The target was the carrier domain-containing protein from Photorhabdus.

Target sequence: MKLFELLQSQITELTDIEPEDITLDTLLDDIHLVSLDFVSIQVALKREMGIQLNFDKFQRNETTTIGDFVNYVRELTK

Starting nanobody, numbered sequentially along the chain: EVQLVESGGGLVQPGGSLTLSCAASGFTSTPYLMAWYRQAPGKKRELVAGVNIDGDAVYMDSVKGRFTISRDNAKNSVYLQMNSLRAEDTAVYYCAAKPSPKSSYDYWGQGTLVTVSS

Here is the predicted structure of the unmutated complex.
């Protein structure tokens, strides 16, 4: 499973957002994830892709997009 | 009403062990996700470990190999086994739970203090 598709699936499971409304330009702040949703995403990344994510080290603000998060995770897998 | 109650905190020497427990009550079903966070004085709260309903767990880097999170779904409880404790593990430890996948909020306990000191 590709990283974006996994994130899209997780966001759809954790929120009321429809899959077609989730793009690389979607702002993280517009998704309305709660603290434990990021833990769910960390578990999914580990389980499905073997990626060890430290979300506390991911610097984000109100302009951060899903594309920015995807790039962050890709840098961890190099 | 929903409550999370932590227990098991205390004073322990470096190299020692503690087991934290958190009992969740008032949930209508098994919580979707449970986790332990901690906050040391003057620092922001940080994730220590999380576990999903299937028992899949994640840990912060500094506790891997020393801490083990587990849950008992029948009791709606989560545990944190802490071994090889270090002074930097000193913090208030908080239990958190998300009731369902689409819940718009997390529930948090009041915290239990762990002090690691000689």
């Amino acid at each position: 499973m590709k990283l974006f598709e996994l994130l899209q699936s997780q966001i759809t499971e954790l929120t009321d957002i429809e899959p077609e409304d989730i793009t690389l330009d979607t702002l993280l702040d517009d998704i309305h994830l709660v603290s434990l949703d990021f833990v769910s995403i960390q578990v999914a990344l580990k389980r499905e892709m073997g990626i060890q994510l430290n979300f506390d080290k991911f610097q984000r603000n109100e302009t951060t997009t899903i594309g920015d998060f995807v790039n962050y995770v890709r840098e961890l897998t190099k | 009403e929903v409550q999370l109650v932590e227990s098991g905190g205390g004073l322990v020497q470096p190299g020692g062990s503690l087991t934290l427990s958190c009992a969740a009550s008032g949930f209508t079903s098994t919580p979707y996700l449970m986790a332990w966070y901690r906050q040391a004085p003057g620092k922001k709260r940080e994730l220590v470990a999380g576990v999903n309903i299937d028992g899949d767990a994640v840990y912060m880097d500094s506790v891997k190999g020393r801490f083990t999170i587990s849950r008992d779904n029948a009791k709606n409880s989560v545990y944190l086994q802490m071994n090889s404790l270090r002074a930097e593990d000193t913090a208030v430890y908080y239990c958190a739970a998300k009731p369902s996948p689409k819940s718009s909020y997390d529930y948090w306990g009041q915290g239990t203090l762990v002090t690691v000191s000689s």

All structures and binding effects described here were computed, not measured.

## Mutant 1: positions 52, 57 and 98

The first mutant combined N to L at position 52, A to Y at position 57 and K to Y at position 98. It came out far behind its parent, the starting nanobody, in the prediction.

In the parent's CDR2, N52 touched target V43 and the A57 backbone hydrogen-bonded to target K46. In CDR3, K98 lay against target V34 and L36 and formed a salt bridge with target D37. Tyrosine cannot supply that charge, but the mutant could not be placed reliably, and no single mutation could be blamed.

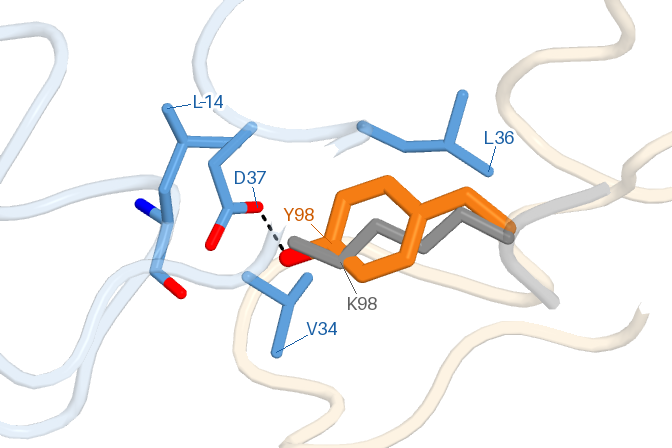
K to Y at position 98, with the old side chain gray, the new one orange and target L14, V34, L36 and D37 blue. Each close-up shows one of several predicted models, with close polar atoms joined by dashes; the description keeps to bonds found in a majority of the models.

## Mutant 2: position 98

K to R at position 98 left the mutant behind the parent in the prediction. Arginine kept the salt bridge to target D37 and the contact with target L36, but lost target V34. Binder Y32, in CDR1, also let go of target E13 and L14, although new contacts formed elsewhere. Charge alone apparently was not enough, and lysine's slimmer tip may have fitted better.

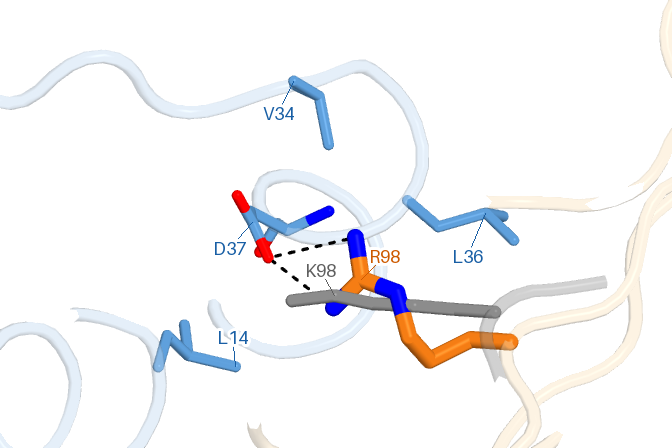
K to R at position 98, beside target V34, L36 and D37.

## Mutant 3: position 102

With K to L at position 102, in CDR3, the mutant came out behind. Lysine had hydrogen-bonded to the backbone of target T12, E13 and T15, where a helix gives way to a loop. Leucine rested against target L14 and T15 without those bonds. Exposed carbonyls at a helix end welcome an amino group, which probably explained the preference.

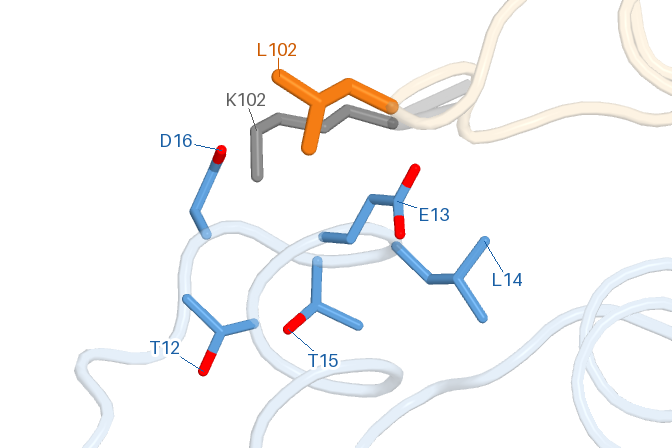
K to L at position 102, with target residues T12 through D16.

## Mutant 4: position 96

The prediction put A to W at position 96 far behind the parent. This CDR3 alanine had sat against target L36, and with tryptophan no dependable binding arrangement emerged. There was probably too little room for the rings.

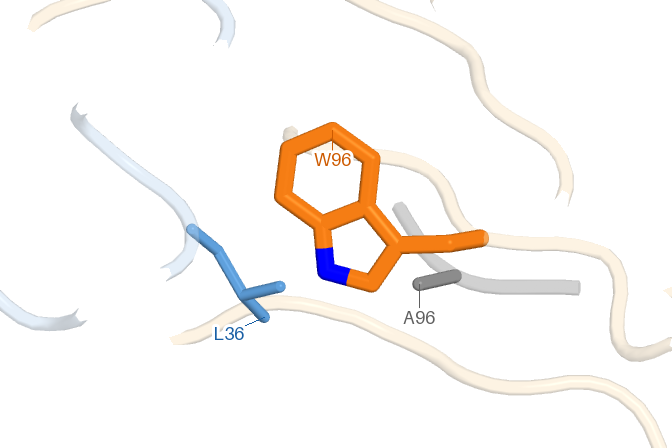
A to W at position 96, next to target L36.

## Mutant 5: position 101

P to W at position 101, in CDR3, came out behind. Proline had only grazed target E13, L14 and D37, and tryptophan found no lasting partner. Meanwhile, binder Y32 lost target E13 and L14, and binder K98 lost target V34. Proline's rigidity may have helped hold nearby side chains in place.

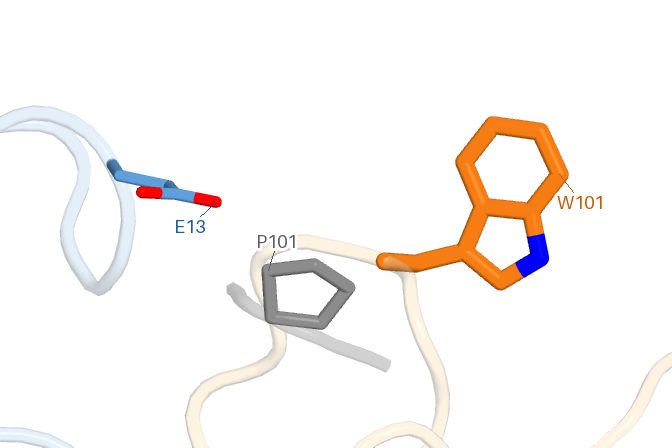
P to W at position 101, with target E13.

## Mutant 6: position 104

Changing S to N at position 104 left the mutant about level with the parent. Both small polar residues merely brushed target V34 from CDR3. A salt bridge appeared between binder D61 and target K57 without evident benefit, and serine stayed.

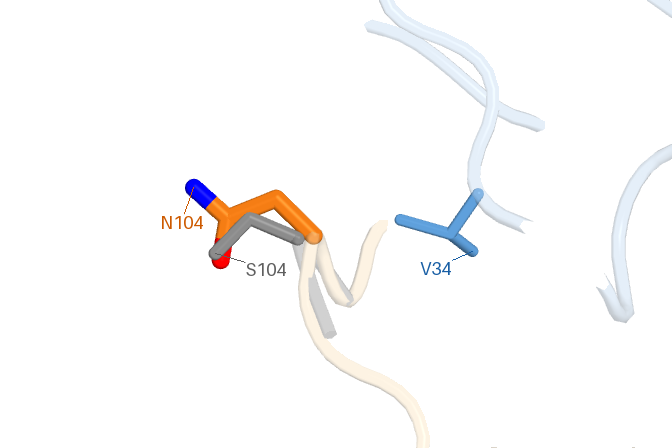
S to N at position 104, near target V34.

## Mutant 7: positions 97, 98 and 105

Three CDR3 mutations came together: A to R at position 97, K to H at position 98 and Y to P at position 105. The mutant fell far behind in the prediction and had no trustworthy placement.

Binder A97 and Y105 had made little target contact, but a bulky arginine or a backbone-restricting proline could have distorted the loop. Histidine, usually neutral, would also be a poorer partner for target D37. These possibilities could not be separated.

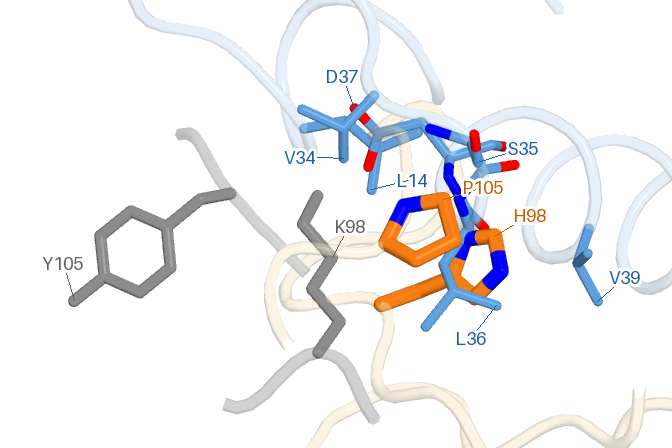
K to H at position 98 and Y to P at position 105, laid onto the parent's pose near target V34, L36 and D37.

## Mutant 8: position 33

L to V at position 33, in CDR1, came out ahead in the prediction, and this mutant became the parent. Valine met the same hydrophobic pair as leucine, target L36 and V39. Elsewhere, binder D56 gained contact with target V43, while binder Y32 lost target L14 and binder V58 lost target K46. The shorter side chain may have settled in more easily, but the contacts did not clearly explain the gain.

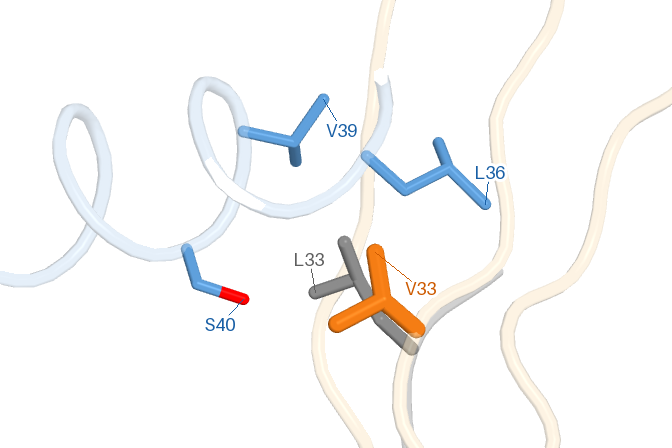
L to V at position 33, with target L36, V39 and S40.

## Mutant 9: positions 56, 57 and 106

This mutant carried D to W at position 56, A to T at position 57 and D to E at position 106. It came out ahead, and all three mutations passed into the new parent.

In CDR2, W56 traded a salt bridge with target R47 for packing against it, a common arrangement for tryptophan and arginine. Binder T57 kept the backbone bond to target K46. In CDR3, E106 preserved the bonds to the backbone of target S35 and L36, and added packing and another hydrogen bond with S35, plausibly through its longer reach. The binder's Y59 backbone also bonded to target Q52. No one mutation could take the credit.

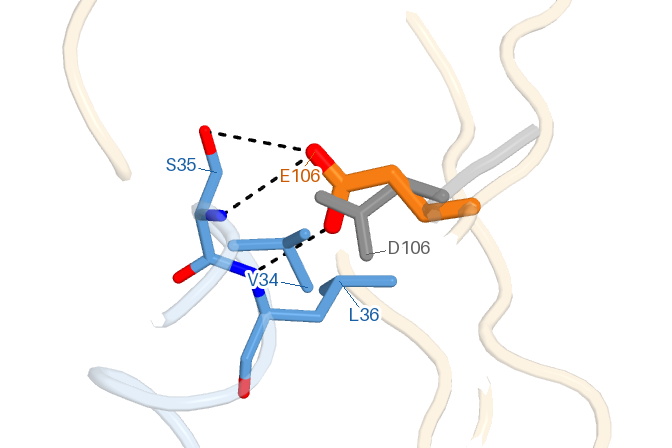
D to E at position 106, beside target V34, S35 and L36.

## Mutant 10: position 58

V to Y at position 58, in CDR2, moved the mutant ahead in the prediction and was carried forward. Valine had touched target Q42, V43 and K46 along a helix. Tyrosine kept Q42 and reached the adjoining target loop, lying against Q52 and L53 and hydrogen-bonding to Q52 and the L53 backbone. A ring tipped with a hydroxyl seemed well suited to this partly polar surface.

Binder D61 also gained a bond to target Q52, and binder E46 no longer sat near the like-charged target D56.

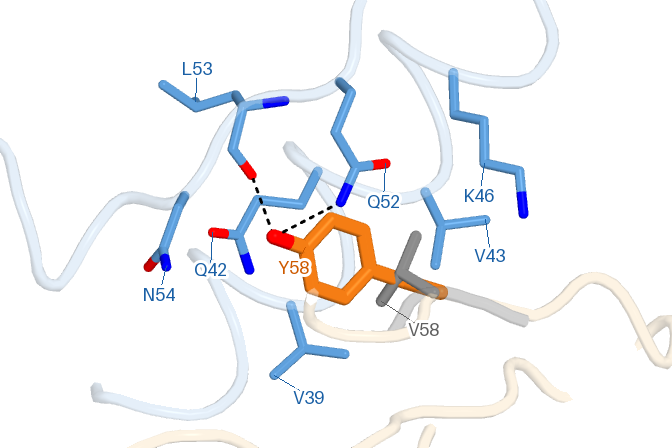
V to Y at position 58, with target Q42, V43, K46, Q52 and L53.

## Mutant 11: positions 32, 33 and 98

Together, Y to K at position 32, V to W at position 33 and K to R at position 98 came out far behind. No reliable complex emerged. Lysine removed the tyrosine that had met target E13 and L14, and tryptophan may have crowded target L36 and V39. Arginine had already fallen behind alone in an earlier parent, but its share here was unknown.

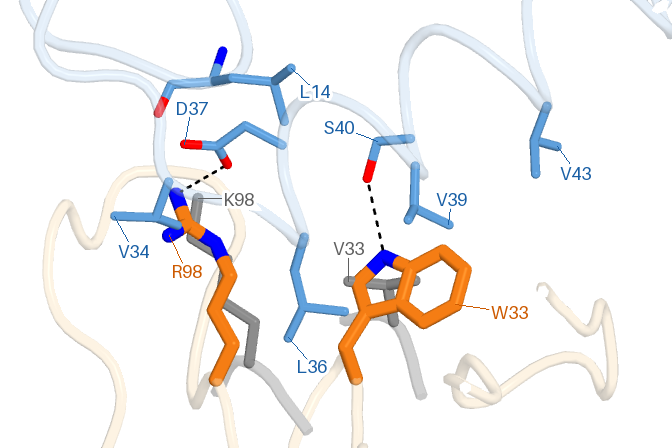
V to W at position 33 and K to R at position 98, near target L36, D37 and V39.

## Mutant 12: position 52

N to W at position 52 landed far behind the parent in the prediction. Asparagine had only skimmed target V43, whereas tryptophan pressed against target V39, S40 and V43 and hydrogen-bonded to S40. However, binder Y32 lost target E13 and L14, and binder V33 lost target V39. The large ring seemed to win its contacts at the expense of CDR1.

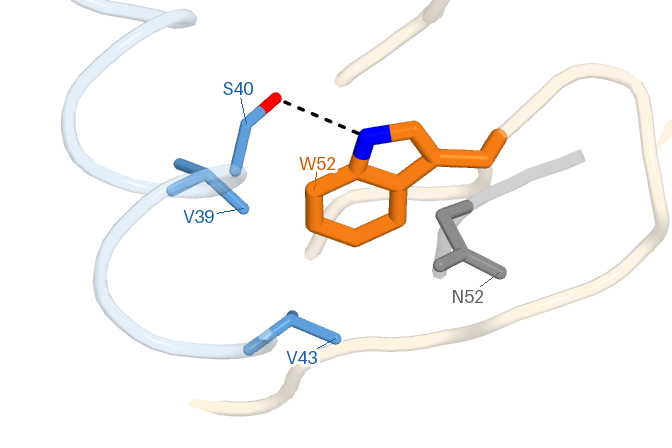
N to W at position 52, with target V39, S40 and V43.

## Mutant 13: position 33

The mutant with V to Q at position 33 came out far behind. Glutamine still touched target L36 and V39 and added a hydrogen bond to target S40, while binder Y32 lost target L14. Burying an amide against hydrophobic residues may have cost more than the new bond returned.

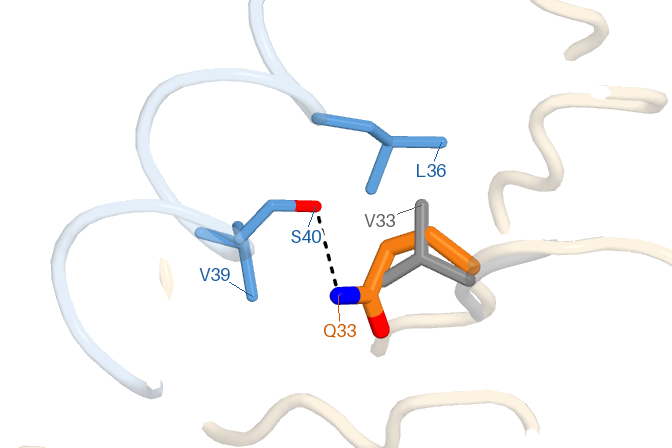
V to Q at position 33, beside target L36, V39 and S40.

## Mutant 14: positions 32, 58 and 106

Y to F at position 32 was joined by two reversions, Y to V at position 58 and E to D at position 106. The prediction placed this mutant behind the parent. Phenylalanine stayed against target L14 but lacked the hydroxyl that had bonded to target E13. Valine gave up target Q52 and L53, and aspartate lost the extra hold on target S35. Each mutation removed hydrogen bonding, so any could have contributed.

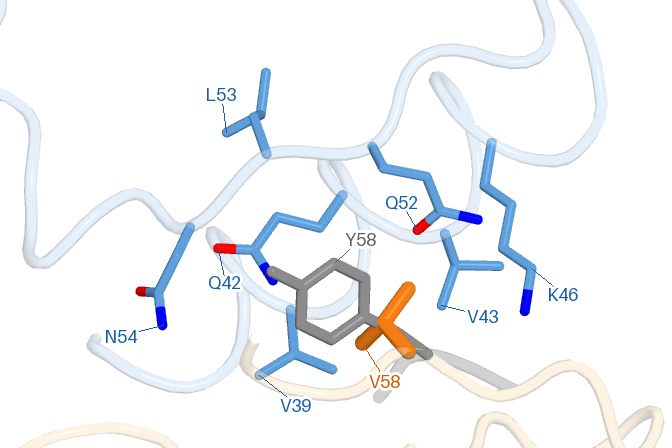
Y to V at position 58, with target Q42, V43, Q52 and L53.

## Mutant 15: positions 57, 58 and 106

Reverting T to A at position 57, Y to V at position 58 and E to D at position 106 put the mutant behind. Alanine made a backbone bond to target K46, which threonine scarcely reached in this parent. However, binder positions 58, 59 and 61 lost their bonds to target Q52, aspartate engaged target S35 less fully, and binder E46 again approached target D56. With binder Y32 unchanged, the reversions together were enough for a setback.

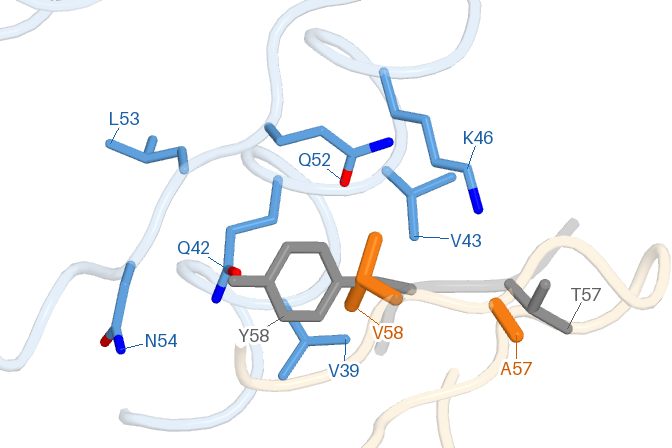
Y to V at position 58 and T to A at position 57, near target Q42, K46 and Q52.

## Mutant 16: position 104

S to D at position 104 came out roughly even with the parent and was not kept. Aspartate, like serine, hardly reached target V34, suggesting that this position lay too far toward the edge for the charge to matter.

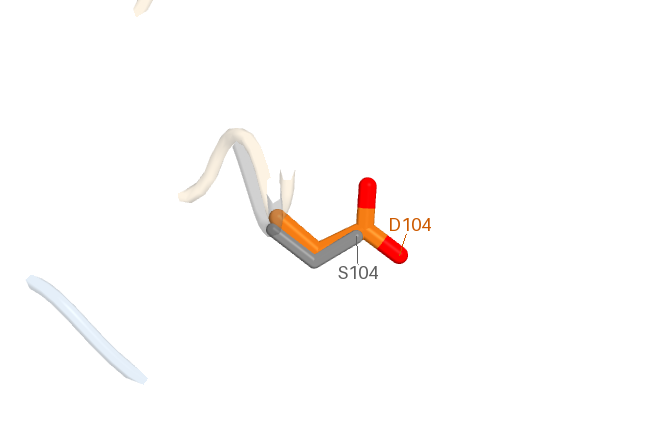
S to D at position 104, with no target residue close enough to be drawn.

## Mutant 17: position 58

With Y to T at position 58, the mutant trailed the parent in the prediction. Threonine touched target Q42 and V43 and hydrogen-bonded to Q42, but lost target Q52 and L53. Binder E46 was also back near target D56. A hydroxyl on a short side chain apparently could not replace tyrosine's reach and ring surface.

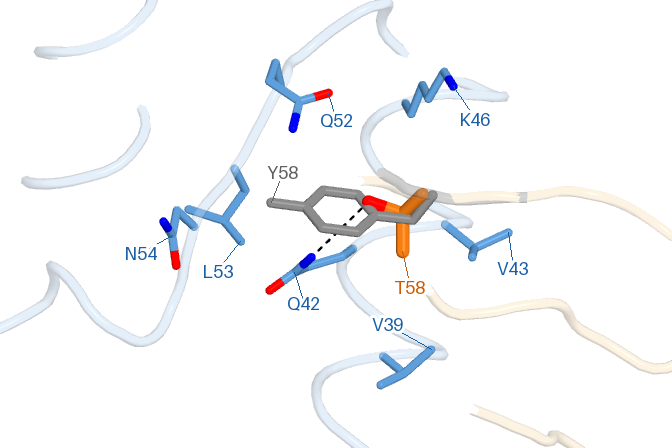
Y to T at position 58, with target Q42, V43, Q52 and L53.

## The final design

The best design overall was mutant 10, which came out far ahead of the start in the prediction and had a confidently modelled interface. It carried L to V at position 33, D to W at position 56, A to T at position 57, V to Y at position 58 and D to E at position 106.

Final sequence: EVQLVESGGGLVQPGGSLTLSCAASGFTSTPYVMAWYRQAPGKKRELVAGVNIDGWTYYMDSVKGRFTISRDNAKNSVYLQMNSLRAEDTAVYYCAAKPSPKSSYEYWGQGTLVTVSS

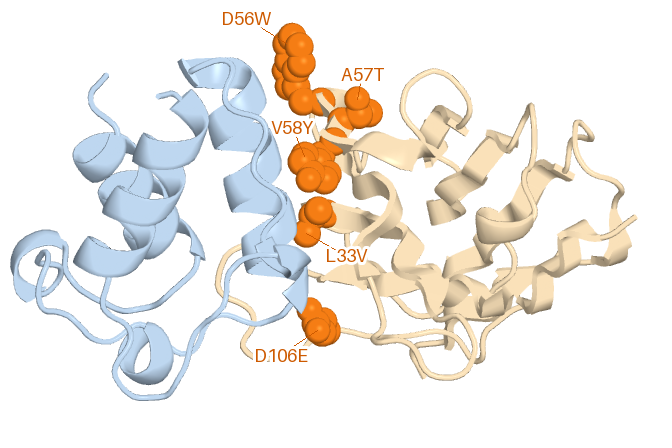
The final complex, with the target pale blue, the binder pale orange and side chains that differ from the start as orange spheres.

## What the target wanted from a binder

The predictions favored a close fit around target L36 and V39, supplied by binder V33 and A96 together with framework Y37 and L47. Small nonpolar side chains did best at positions 33 and 96.

Around that core, they favored polar groups with the right reach: lysine at 98 for target D37, lysine at 102 for the backbone around target E13, and tyrosine at 58 for target Q52 and L53. Binder W56, T57 and E106 were supported only as a group. Binder Y32 met target E13 and L14, though it was never mutated alone.

The predictions disfavored tryptophan at binder positions 52, 96 and 101, glutamine at 33, threonine at 58, leucine at 102 and even arginine at 98. Position 104 tolerated asparagine or aspartate without benefit. Extra contacts were no guarantee of better predicted binding, especially when they displaced existing ones or put a polar group against the hydrophobic core.